Q: Which surface of the target does this nanobody cover?

A: A patch of helices, strands and loops on MoaC, the probable cyclic pyranopterin monophosphate synthase of Pyrobaculum aerophilum. The structures and binding effects are all computed, and only experiments could confirm them.

Q: Here are the sequences, each numbered sequentially rather than by an antibody scheme.

Target: MIVDISKKPDVFRYARASANADVKKCNTAVAAKAATVASRYLPFLHPLPLSATAWCKDGKFYVEGIAHWQTGVEMDVLFGVLVGLLGSGAVKIENLRVEIKQKQTTPPIIENVNTSEAPITREGDLVASAYGRMKVVNLDIVKNPVEKGHPIYAAQTAAALNAKRLCELLGGPCPSVQHFKIEIITSDSVEVRTFIKARDITPAPEALFSAGVALLTIWDMIKKYEKDENGQYPYTYISELHLD

Starting nanobody: EVQLVESGGGLVQPGGSLTLSCAASGSTFSDYALAWYRQAPGKKRELVAGISSGGSTVYMDSVKGRFTISRDNAKNSVYLQMNSLRAEDTAVYYCAADYWTEYSDYWGQGTLVTVSS

Folding the sequences together gives this model.
């Protein structure tokens, strides 16, 4: 379910997310746009009027966002980093994490803006598989129903739906998905593997996207249990996300 | 604004029992989700048990069947009944309140539980 926030006051909400990836040119325009529409893709996010910026520095991709609203923006900026890196042609993403989130009475002033676009190349096999791993503090919560539902089943559904929707964000030709499979395992972390078969163009970006969406859906469903006393996520992050 | 004060910590033998209490001050206690966390020396803070405003509960696997979280909205209090205590349960226990799931907006100062013979 989408949690009732009707009694929460508006405050300035800030977050910055980052990930490591080896990309030639950063698609910051796609990242910023994706962050603003993340609630259309992550099923339990509340919509909010987000302002977002993105940039690259020293092998890291960053998205930051601000809203004057009832809910935080950390999941929106994480989604922006994921989509931005896929729009930059990344096939391996590491340490997708929230660097900081804040609740403030005055607006944040600092932003870094890079505006760039690059078309994504759709060369590759018509069958793709991806692997992702997310570190969590409260692995037991992931294995059991929470108030919003079962995190694993919700993640499987969100991933399957989103496997067909990445091209809405990136533009260009869309793979015609013929088969989608997802497996989620809880070991010492949350592990996901996706498998996609498509008709005409490679679904490799969609394999990565659907894996990332599964992990972000789980994170969103358990995030109130993952926060430390300062509202940060020092031990919760997607450590790796790559093609097989 | 909510202030949280934990009590009931102490020294207890393995196999013993202890009840932690958390008293809250402020309005609208019944609207809050409440939780107990613990932090052992040199370890990460971990969720022990949570109770929603509607009374739904969650527990970490290692305490299921031994610990019970409950709330009394008339007394603005949340409790953690700890039975069959083990040395590994030794930690500082923190009460936390979260108004409709955004942050753990309020934390107590903690109460020490030591399980040793």

What does p.Val58Leu in CDR2 do?

A: The starting design has no reliable pose, so its Val58 has no assignable contacts. Predicted binding stays equally poor. The start remains the parent, the best design so far, on which each step builds.

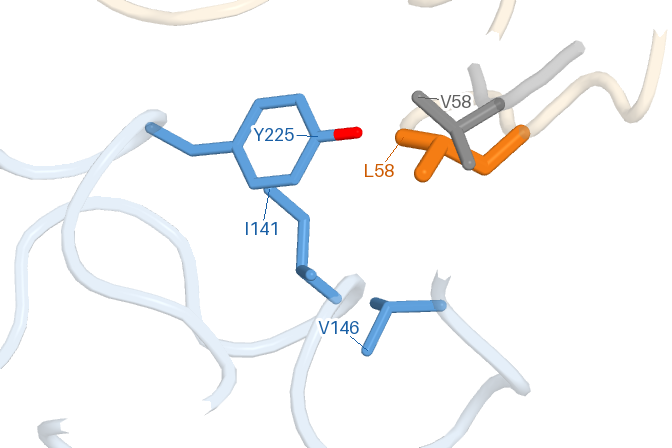
Substitution p.Val58Leu, with the old side chain gray, the new one orange, and target Ile141, Val146 and Tyr225 blue. Each close-up shows one of several predicted models, with close polar atoms joined by dashes; the text goes by what most predictions agree on, which may be fewer bonds.

Q: And p.Ser27Phe/p.Glu102Asp?

A: Neither original residue, in CDR1 and CDR3 respectively, has a defined partner. Predicted binding is unchanged, and the pose stays uncertain.

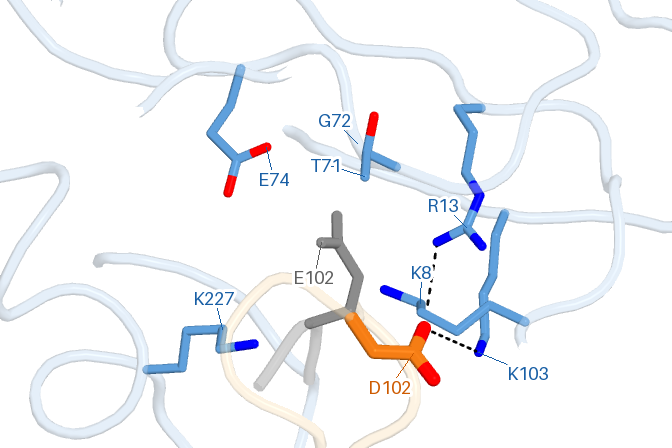
Substitution p.Glu102Asp, with target Lys8, Arg13 and Lys103.

Q: What about p.Trp100Gly/p.Glu102Asp?

A: These CDR3 residues also lack dependable contacts. The variant scores level with the parent, still without a settled pose.

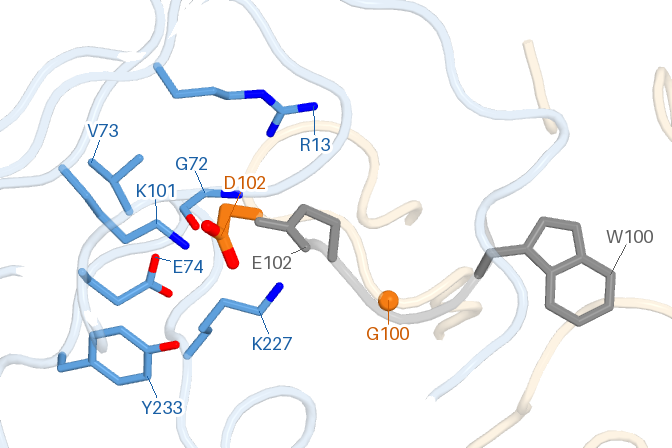
Substitutions p.Trp100Gly/p.Glu102Asp, with target Arg13, Glu74 and Lys101.

Q: What happens with p.Ala33Asp/p.Gly50Tyr/p.Thr101Glu?

A: This changes one residue in each CDR, none with known partners. It is predicted to strengthen binding greatly and becomes the parent. In the pose that emerges, binder Asp33 forms a salt bridge with target Lys224, and binder Tyr50 lies against target Lys224 and Tyr225. Binder Glu101 pairs with target Lys148 and Lys224, despite nearby Glu147. Complementary charge and aromatic packing probably anchor the nanobody, though no substitution can be credited alone.

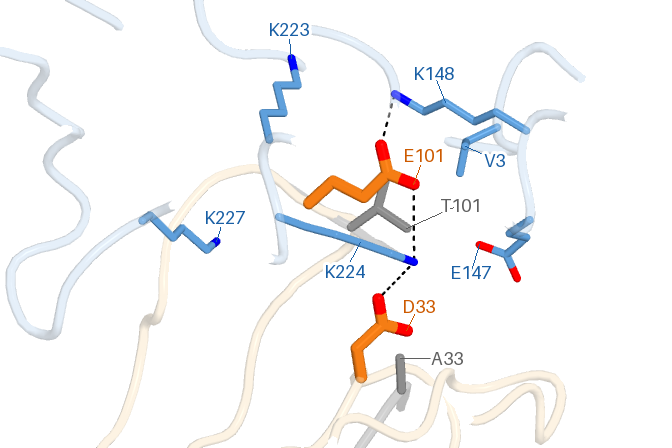
Substitutions p.Ala33Asp/p.Thr101Glu, with target Glu147, Lys148 and Lys224.

Q: And p.Asp98Glu/p.Glu102Asp in CDR3?

A: Binder Asp98 pairs with target Lys227, and binder Glu102 with target Lys8 and Arg13. Predicted binding is essentially unchanged, so the parent stays. The new Glu98 keeps its partner, while Asp102 bridges to target Arg13 and Lys103. Keeping both charges may explain the tolerance.

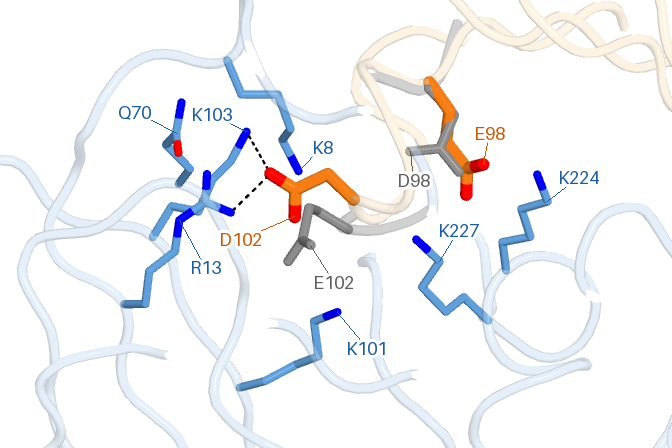
Substitutions p.Asp98Glu/p.Glu102Asp, with target Arg13, Lys103 and Lys227.

Q: How does p.Asp31Tyr fare?

A: Asp31, in CDR1, makes a salt bridge with target Lys7. Replacing it is predicted to weaken binding, and no trustworthy pose remains. That charge pair probably helps position the nanobody, and the aspartate stays.

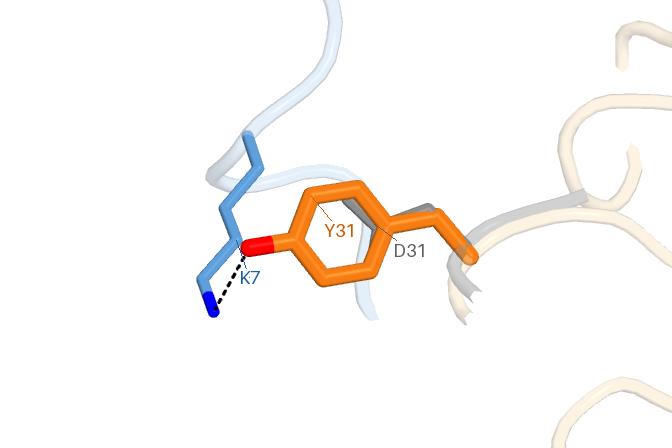
Substitution p.Asp31Tyr, with target Lys7.

Q: What of p.Thr57Ile/p.Trp100Gly/p.Glu102Asp?

A: CDR2's Thr57 has no lasting contact, binder Trp100 rests on target Lys8, and binder Glu102 pairs with target Lys8 and Arg13 but lies near acidic Glu74. Predicted binding is improved, making this the parent. The new Ile57 still has no steady partner, and Gly100 only grazes target Lys8. Binder Asp102 bridges to target Arg13 and Lys103, and binder Glu101 and Asp105 gain bridges to target Lys223 and Lys227, respectively. Glycine may let the loop rearrange its acids, but its effect is not isolated.

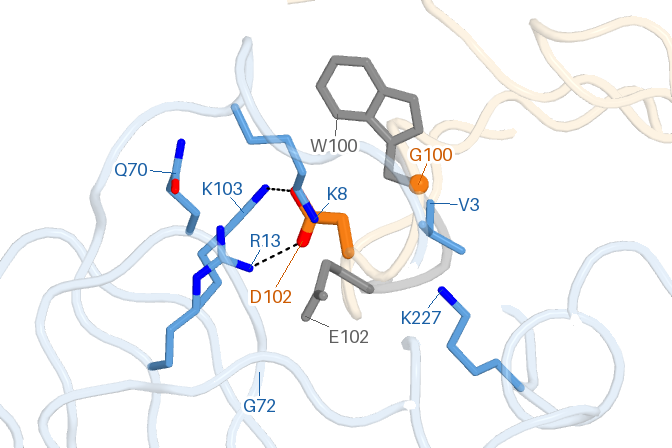
Substitutions p.Trp100Gly/p.Glu102Asp, with target Lys8, Arg13 and Lys103.

Q: And p.Ser56Asn/p.Ser104Ile?

A: Ser56 in CDR2 brushes target Glu147, and Ser104 in CDR3 brushes target Lys103. The variant scores about level with the parent and is not kept. Binder Asn56 hydrogen-bonds to target Glu147's backbone, while binder Ile104 hardly reaches target Lys227. Losses elsewhere, including binder Asp105's salt bridge, may offset the gains.

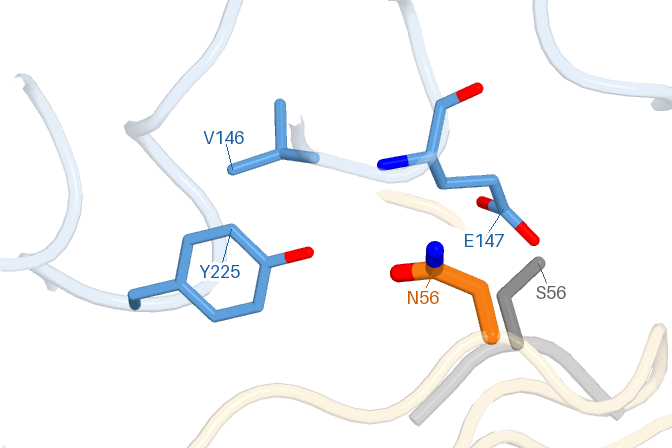
Substitution p.Ser56Asn, with target Val146, Glu147 and Tyr225.

Q: What does p.Ser52Thr/p.Ser56Asn do?

A: In CDR2, Ser52 hydrogen-bonds to target Glu147, which binder Ser56 skims. Predicted binding is about the same, and the parent stands. Both new residues hydrogen-bond to that glutamate and press against it, so extra contact here seems to add little.

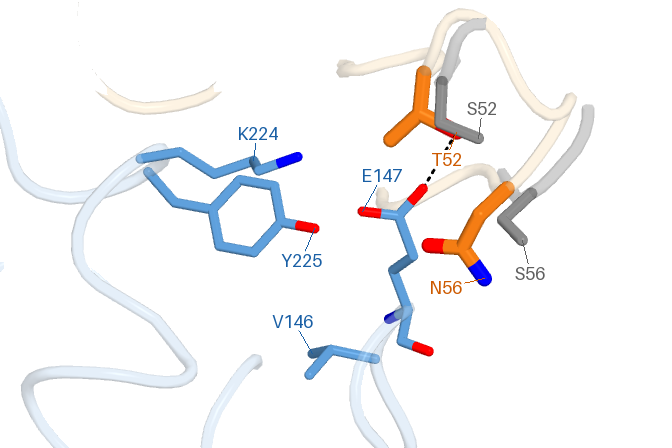
Substitutions p.Ser52Thr/p.Ser56Asn, with target Val146, Glu147 and Lys224.

Q: How about p.Ser56Asn/p.Tyr103Phe?

A: Binder Ser56 has only that light contact, but CDR3's Tyr103 lies along target Lys101, Gln102 and Lys103, hydrogen-bonding to the glutamine's backbone. The pair is predicted to impair binding and is dropped. The pose shifts, putting binder Phe103 against target Lys224 and Tyr225, while binder Asn56 makes little contact and Asp98 loses its salt bridge. Removing the tyrosine hydroxyl may release the loop, though both substitutions could contribute.

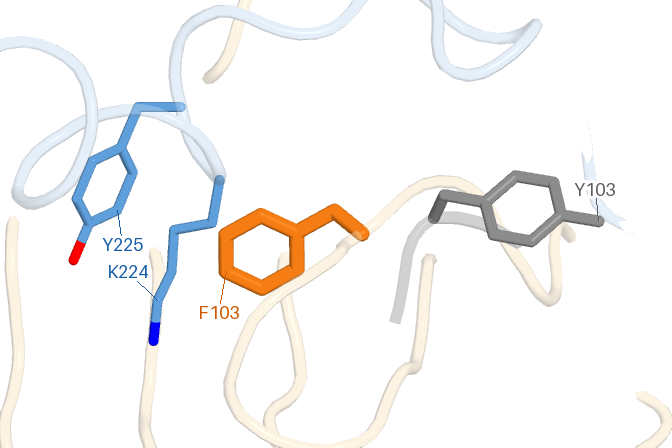
Substitution p.Tyr103Phe, with target Lys224 and Tyr225 and the old binder overlaid on the new pose.

Q: And p.Gly100Asp/p.Tyr103Asp/p.Asp105Trp?

A: In CDR3, Gly100 grazes target Lys8, Tyr103 lies along the same target strand, and Asp105 pairs with target Lys227. This variant is predicted to bind far more tightly and becomes the parent. Binder Asp100 bridges to target Arg13, and binder Asp103 to target Lys103. Binder Trp105 rests against target Lys227 and Glu229, with hydrogen bonds to that loop's backbone. Acids facing basic residues, plus a broad ring for packing, plausibly explain the joint gain.

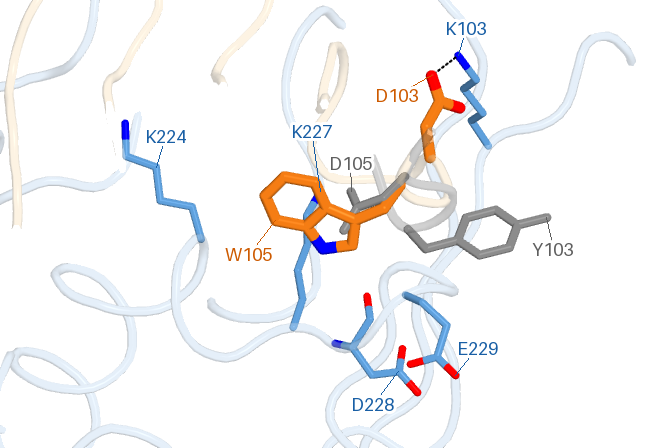
Substitutions p.Tyr103Asp/p.Asp105Trp, with target Lys103, Lys227 and Glu229 and the old binder overlaid on the new pose.

Q: What happens with p.Asp100Gly/p.Asp103Tyr?

A: These aspartates pair with target Arg13 and Lys103. Reverting them scores below the parent, so both stay. Binder Gly100 makes a backbone hydrogen bond to target Lys8, and binder Tyr103 spreads over target Arg13 and the Lys103 strand. That packing apparently cannot replace the charge pairs.

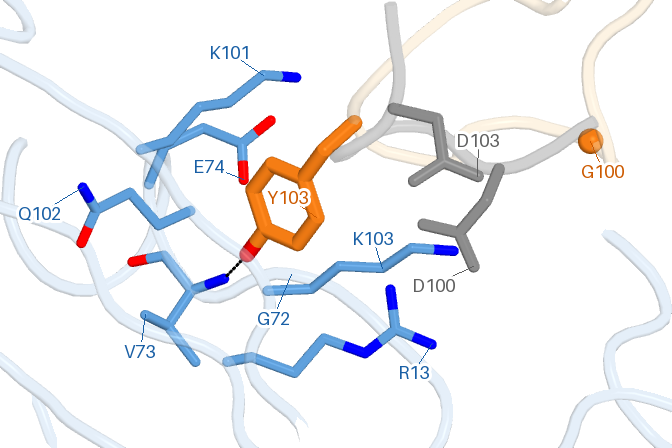
Substitutions p.Asp100Gly/p.Asp103Tyr, with target Arg13, Gln102 and Lys103.

Q: And p.Asp61Lys/p.Asp103Tyr?

A: Framework Asp61 makes a backbone hydrogen bond to target Asp140 despite their like charges, and binder Asp103 pairs with target Lys103. Predicted binding is reduced, leaving the parent in place. Binder Lys61 touches target Asp140 without a salt bridge, and binder Tyr103 again covers target Arg13 and Lys103. Losing the acid at 103, as in the previous step, is a plausible cause.

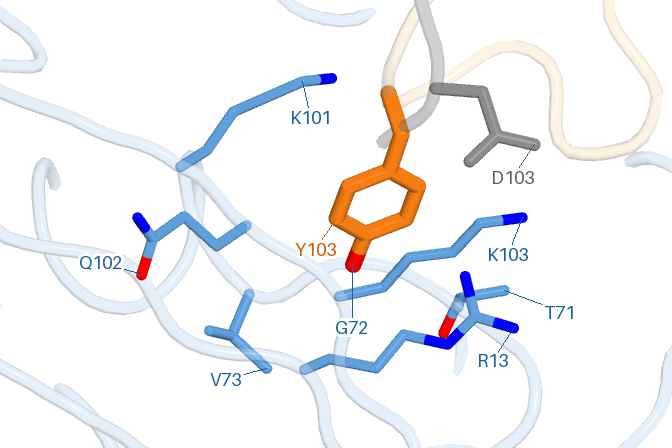
Substitution p.Asp103Tyr, with target Arg13, Gly72 and Lys103.

Q: What does p.Asp103Arg do?

A: It replaces only the acid paired with target Lys103, and is predicted to weaken binding sharply. The arginine hydrogen-bonds to that lysine's backbone but brings positive charges together, so repulsion probably replaces attraction.

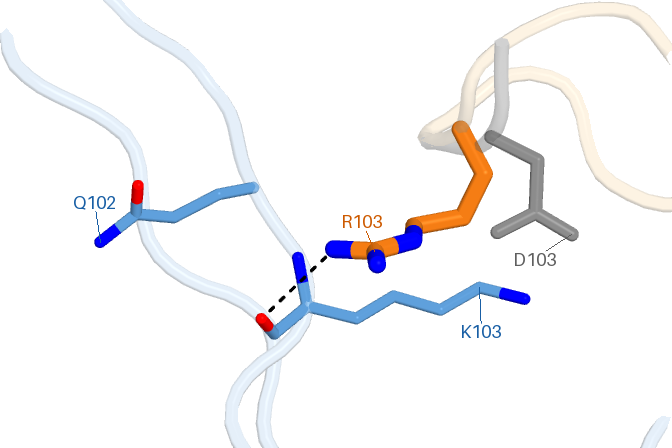
Substitution p.Asp103Arg, with target Gln102 and Lys103.

Q: Which design is best overall?

A: The one carrying p.Ala33Asp/p.Gly50Tyr/p.Thr57Ile/p.Trp100Asp/p.Thr101Glu/p.Glu102Asp/p.Tyr103Asp/p.Asp105Trp. It has a confidently modelled interface and is predicted to bind far more tightly than the start.

Its sequence: EVQLVESGGGLVQPGGSLTLSCAASGSTFSDYDLAWYRQAPGKKRELVAYISSGGSIVYMDSVKGRFTISRDNAKNSVYLQMNSLRAEDTAVYYCAADYDEDDSWYWGQGTLVTVSS

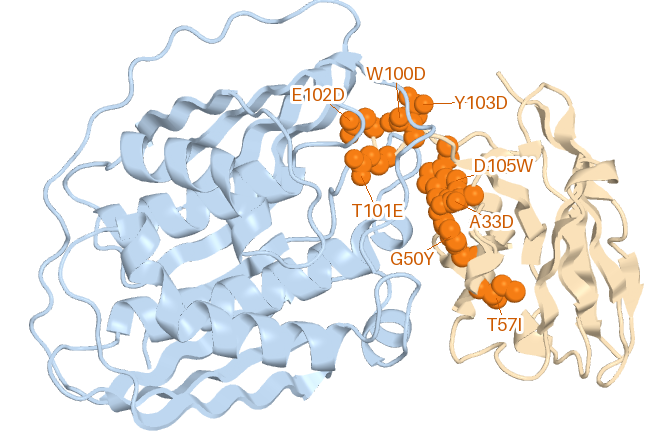
The whole complex, with the target pale blue, the binder pale orange and side chains that differ from the start as orange spheres.

Q: What does this target want from a binder?

A: The predictions favor acids facing its basic residues. Binder positions 31 and 33 meet target Lys7 and Lys224, while acids at binder 98 and 100 to 103 engage target Lys227, Arg13, Lys223, Lys101 and Lys103. They also favor aromatic packing, with binder Tyr50 on target Lys224 and Tyr225 and binder Trp105 on target Lys227 and Glu229, though neither is tested alone. Extra contact with target Glu147 brings no evident gain. They disfavor tyrosine at binder 31 and giving up the aspartate at binder 103, above all for arginine.